How does a binder grip a surface that mixes positive charge, exposed backbone and small hydrophobic patches? Polar groups that give up water need new partners, while nonpolar groups need a close fit. This is the problem posed by our target, a type II toxin-antitoxin system RelE/ParE family toxin from Azospirillum.

Target sequence: MKQPRWTQPARNDFLGICEWIEQRNPGAAGIVGRKVLDAVERIGGTPRIGRTGRVPGTRELVVPGLPYIIVYLIDGDGTDDAVAILRIIHGAMRWPDE

Starting binder, a nanobody: EVQLLESGGGEVQPGGSLRLSCAASGFTLSRYTMSWYRQAPGKQREWVSTIDKDGDIQYAESVKGRFTISRDNAKNTLYLQMSSLRAEDTAVYYCAKTVHHVSDDGLRIHIYWGQGTLVTVKP

Numbering is sequential along each chain and follows no antibody scheme. All structures and binding effects here are computed, not measured. Each mutant is compared with its parent, the best design so far.

## Mutant 1: L107Y

Binder L107, in CDR3, rests against target L86. With L107Y in place, the binder is predicted to fall far short of the parent. No reliable pose emerges, but a long, polar-tipped ring may fit poorly where leucine meets leucine. L107 stays.

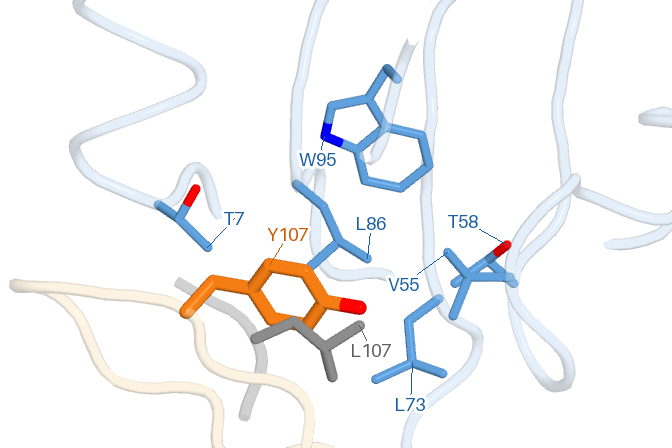
L107Y, with the old side chain gray, the new one orange and target residues, including L73, L86 and W95, blue. These views use one predicted model apiece and draw its polar contacts as dashes; the text goes by what most predictions agree on, which may be fewer bonds.

## Mutant 2: D56W

Binder D56, in CDR2, forms a salt bridge with target R59. D56W sends predicted binding down relative to the parent. The tryptophan cannot be placed with confidence; losing the charge pair is a likely cost. D56 stays.

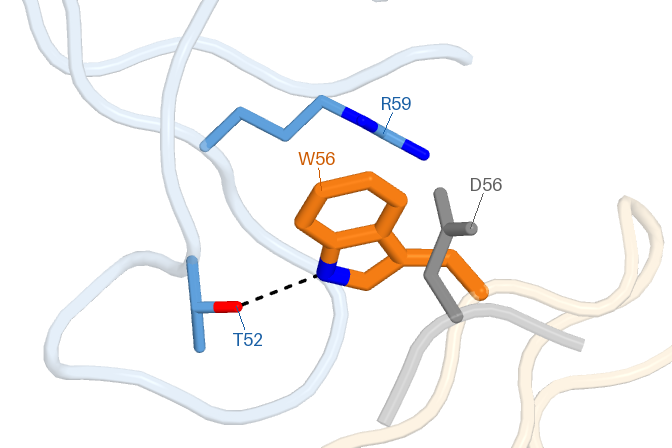
D56W with target T52 and R59.

## Mutant 3: T33F and H100W

Binder T33, in CDR1, lies against target P56 and G57. Binder H100, in CDR3, hydrogen-bonds to the target's P56 backbone and touches its G57 and L73. When T33F and H100W modify the binder, its computed affinity falls steeply. The pose is uncertain. Either larger ring could crowd the target loop, and neither is kept.

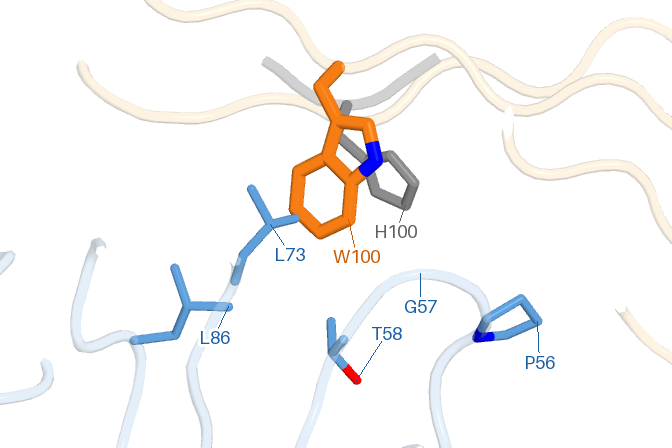
H100W, laid onto the parent's pose, with target P56, G57 and L73.

## Mutant 4: S35M and H100S

Binder S35, in CDR1, only grazes target P56, whose backbone bonds to binder H100. Versus the parent, the S35M/H100S mutant is predicted to be much the weaker binder. It has no dependable pose. Serine may be too short to replace histidine, or methionine too bulky for its place. Both are dropped.

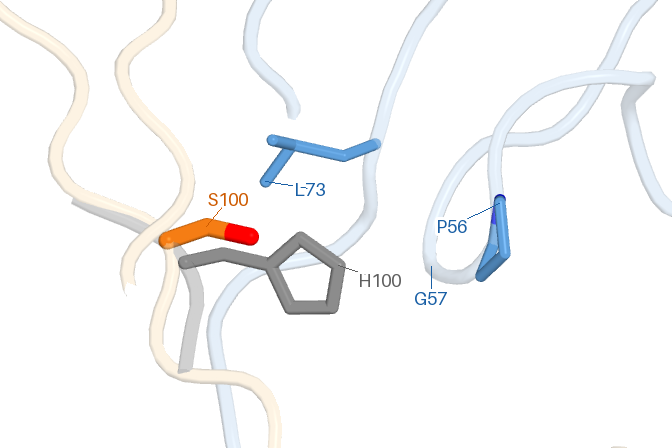
H100S with target P56, G57 and L73.

## Mutant 5: T50V

Binder T50, in CDR2, makes only glancing contact with target P56. Our model suggests that T50V hinders recognition of the target. The new contacts are unresolved. Valine has nearly threonine's shape, so the missing hydroxyl may matter, although the parent's interface does not show why. The parent stands.

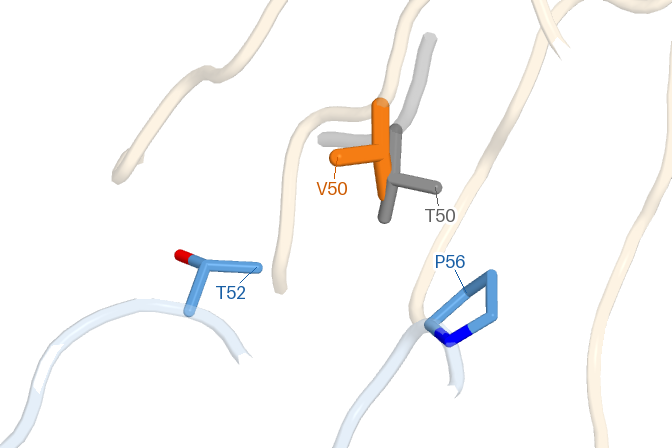
T50V with target T52 and P56.

## Mutant 6: T50Y

The same threonine, scarcely reaching target P56, now becomes tyrosine. With T50Y in place, the binder is predicted to outbind the parent. Y50 lies against target T52 and P56 and hydrogen-bonds to the G53 backbone. Tyrosine probably suits this loop because it spans the gap and offers both a flat face and a polar tip. T50Y is carried forward.

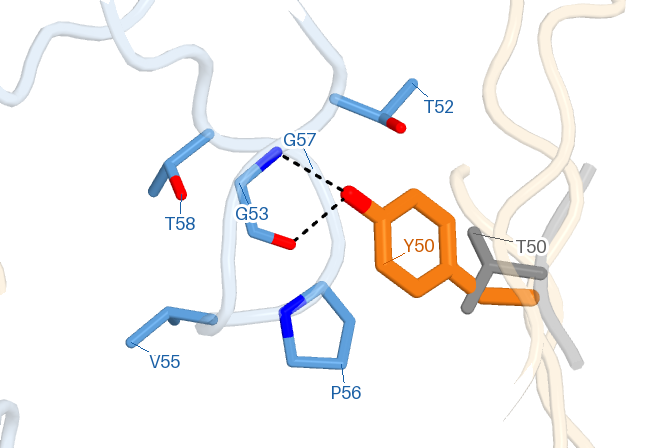
T50Y with target T52, G53 and P56.

## Mutant 7: Y50N

Binder Y50 now engages target T52, G53 and P56. Y50N takes modelled binding far below the parent's. Asparagine merely brushes P56, apparently too short to supply the packing or the hydrogen bond. New contacts of binder Q58 with target T52 and binder V102 with target A84 do not compensate. Y50 stays.

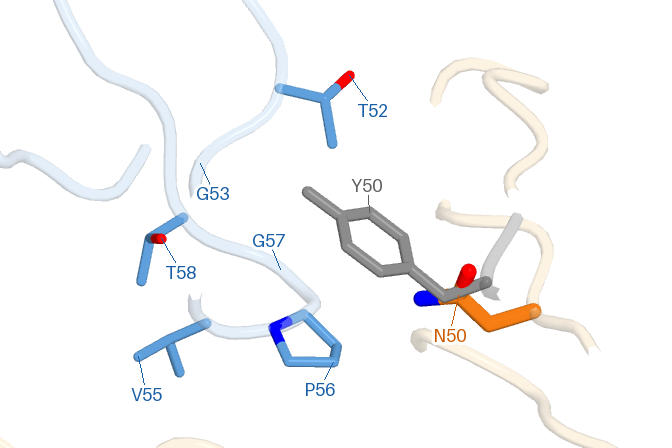
Y50N with target T52, G53 and P56.

## Mutant 8: H100V and D104W

Binder H100 meets target P56, G57 and L73. Also in CDR3, D104 pairs with target R11 and forms a backbone-to-backbone hydrogen bond with target Q8. When H100V and D104W modify the binder, its predicted affinity drops sharply. No trustworthy pose results. Each mutation removes a polar side-chain interaction, so either could be responsible. Neither is kept.

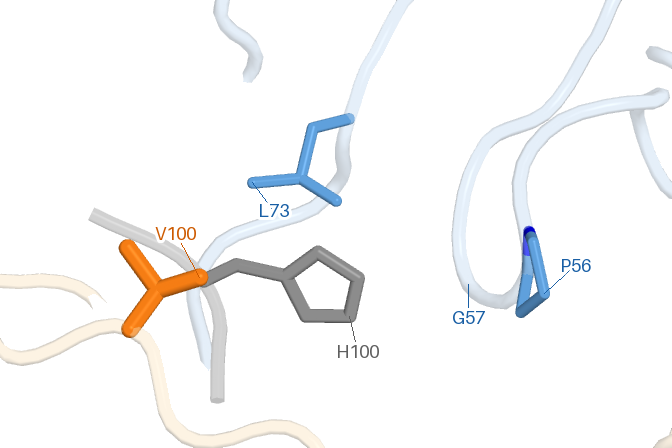
H100V, laid onto the parent's pose, with target P56, G57 and L73.

## Mutant 9: Q58N

Binder Q58, in CDR2, hydrogen-bonds to the side chain and backbone of target T52. Versus the parent, the Q58N mutant is expected to be the stronger binder. N58 sits against T52 and bonds to the target's G53 backbone. Shortening the side chain by one methylene may position the amide better against this loop. Q58N is carried forward.

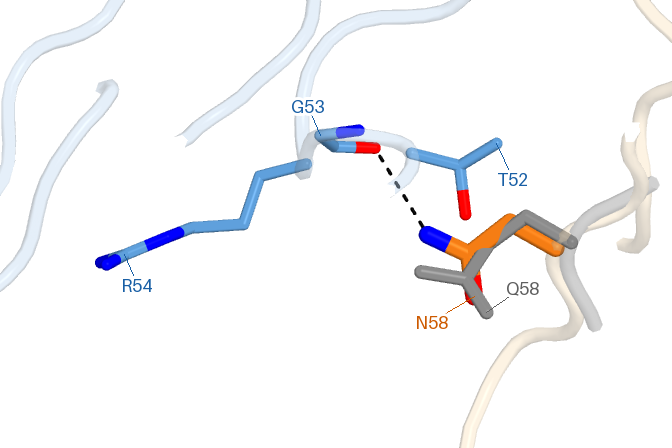
Q58N with target T52, G53 and R54.

## Mutant 10: D54F and I57S

In CDR2, binder D54 leans on target R48 and forms salt bridges with it and R59. The backbone of binder I57 bonds to target T52. Our model suggests that D54F and I57S together enhance recognition of the target.

F54 packs against target R48 and I74, and S57 retains the backbone bond. Binder D56 gains a salt bridge to target R48 and packing against R59. The ring plausibly adds nonpolar contact while D56 takes over the charge pairing, but neither mutation is tested alone. Both are carried forward.

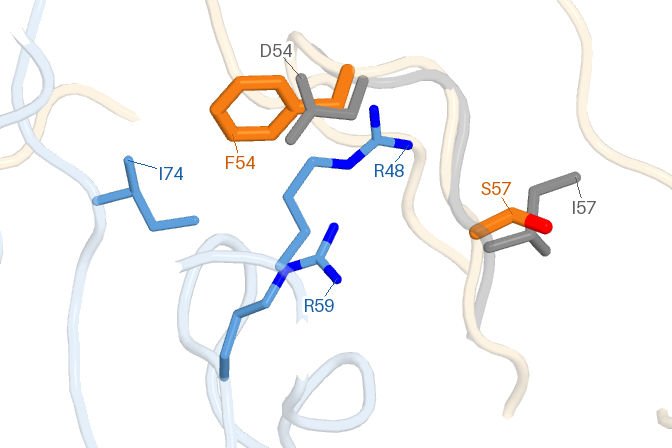
D54F and I57S with target R48, R59 and I74.

## Mutant 11: T33N

Binder T33 touches target P56 and G57. With T33N in place, the binder is predicted to underperform the parent by a wide margin. N33 keeps G57 but loses P56, and binder D56 loses its packing on target R59. Threonine's compact, methyl-bearing branch probably fits the proline better than an amide does. T33 stays.

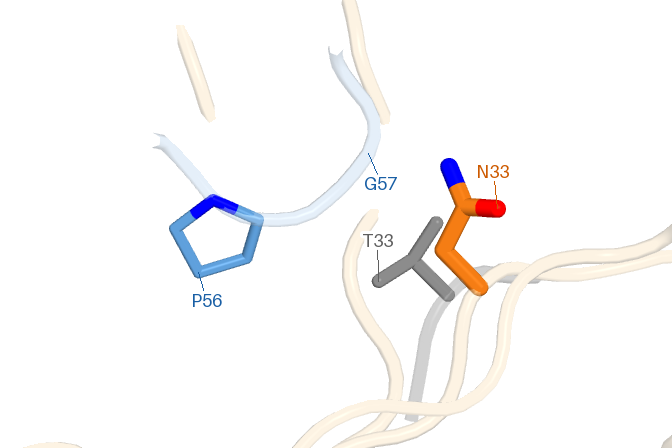
T33N with target P56 and G57.

## Mutant 12: D105Q

Binder D105, in CDR3, hardly contacts target P9. D105Q leaves predicted binding about level with the parent's. Glutamine is just as peripheral, which may explain why removing the charge matters so little. The parent keeps D105.

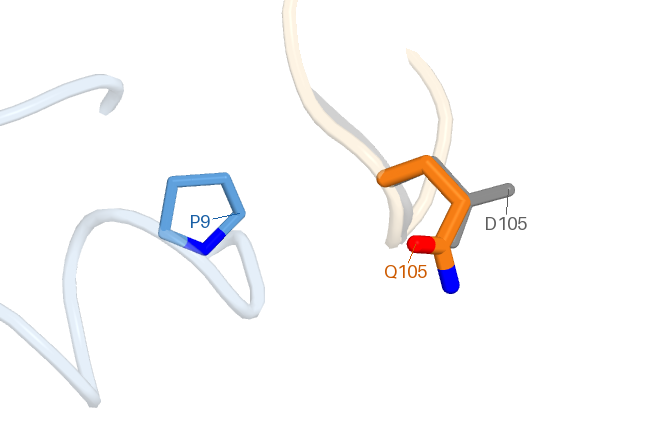
D105Q with target P9.

## Mutant 13: H100W

Binder H100, which bonds to the target's P56 backbone and touches its G57 and L73, now changes alone. When H100W modifies the binder, its computed affinity falls a long way. Tryptophan retains the packing but not the hydrogen bond, and binder D56 no longer rests on target R59. Histidine's size and nitrogen placement seem to matter more than aromatic surface. H100 stays.

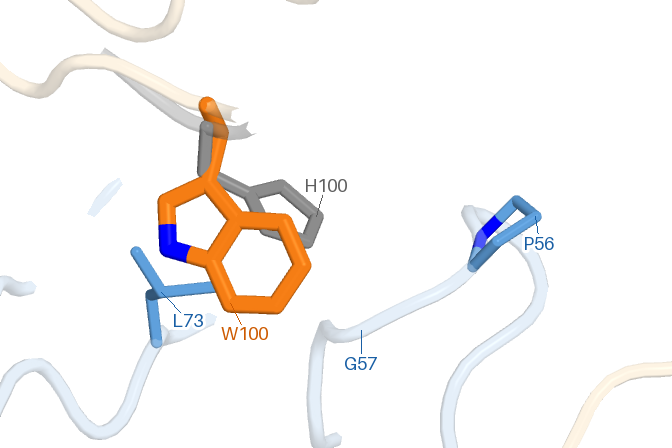
H100W with target P56, G57 and L73.

## Mutant 14: Y50M

Binder Y50 covers target T52 and P56 and bonds to the G53 backbone. Versus the parent, the Y50M mutant is predicted to be the weaker binder. Methionine preserves the packing without that bond. Binder S57 loses its bond to target T52, binder N58 switches from T52's backbone to its side chain, and binder D56 loses packing on target R59. Binder W47 gains contact with target P56, but packing apparently cannot replace the polar network. Y50 stays.

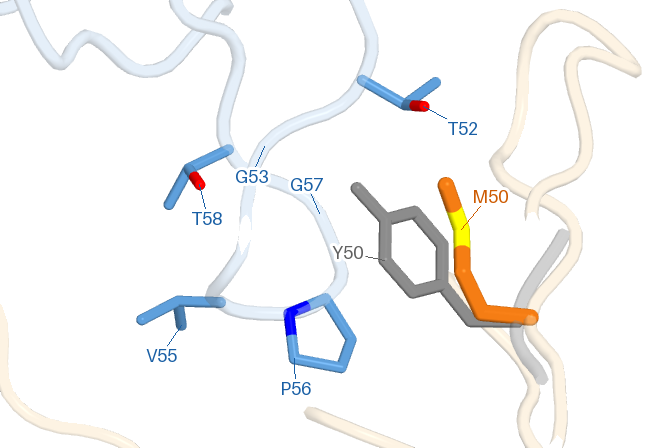
Y50M with target T52, G53 and P56.

## Mutant 15: N58H and L107S

In this parent, binder N58 bonds to the backbone of target T52 and G53, and binder L107 touches target L86. Our model suggests that N58H with L107S hinders recognition of the target. H58 touches T52 and bonds to its side chain instead of the backbone. S107 still meets L86, but packing is lost between binder V102 and L86, and between binder D56 and target R59. Lost backbone bonds or thinner hydrophobic cover could each be the cause. Neither mutation is kept.

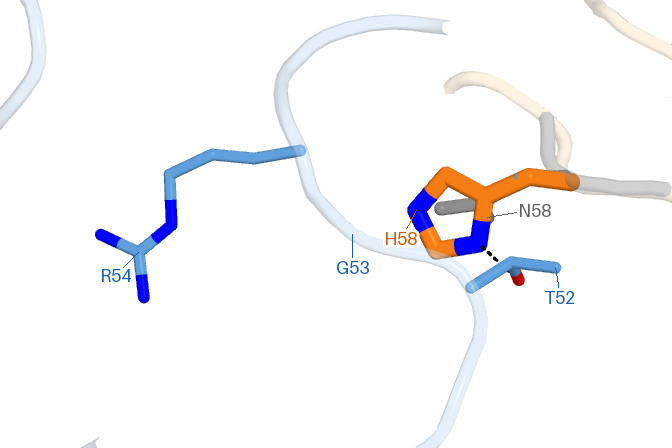
N58H with target T52, G53 and R54.

## Mutant 16: D56Y

Binder D56 now forms salt bridges with target R48 and R59 and lies against R59. With D56Y in place, the binder is predicted to underperform the parent. Tyrosine keeps only the packing. Together with D56W, this suggests that a neutral ring is a poor substitute for negative charge here. D56 stays.

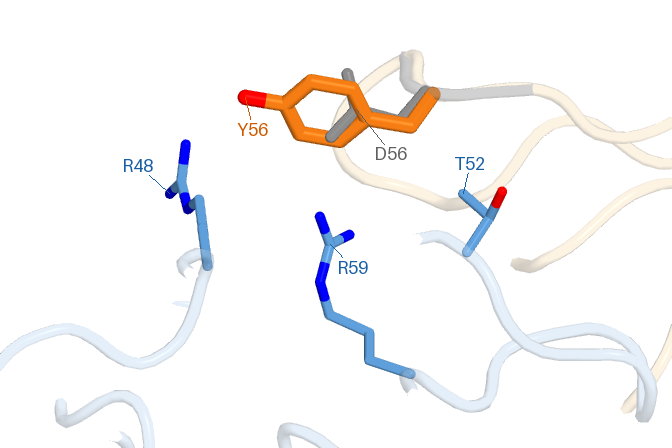
D56Y with target R48, T52 and R59.

## What the target wants

The best design carries T50Y, D54F, I57S and Q58N. It is predicted to bind far better than the start, and its interface is modelled with confidence.

Final sequence: EVQLLESGGGEVQPGGSLRLSCAASGFTLSRYTMSWYRQAPGKQREWVSYIDKFGDSNYAESVKGRFTISRDNAKNTLYLQMSSLRAEDTAVYYCAKTVHHVSDDGLRIHIYWGQGTLVTVKP

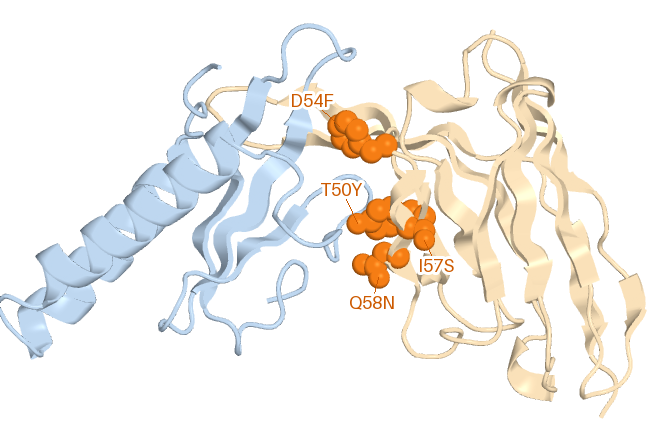
The final complex, with the target pale blue, the binder pale orange and side chains that differ from the start as orange spheres.

Along the target loop from T52 to G57, the predictions favor close packing combined with hydrogen bonds to the backbone. On the binder, that means tyrosine at 50, asparagine at 58 and histidine at 100, with a compact threonine packing at 33.

Around target R48 and R59, the favored design has acids at binder 52 and 56, plus F54, which is supported only together with S57. Its V102 and L107 cover target L86, its D104 pairs with target R11, and its K53 bonds to the backbone of target I74 and G76. Binder D52, K53, V102 and D104 are never changed in isolation, so their roles rest on modelled contacts.

The predictions disfavor bulky aromatics at binder 56, 100 and 107, asparagine at 33 or 50, and replacements that keep the packing but give up a hydrogen bond to the target's backbone.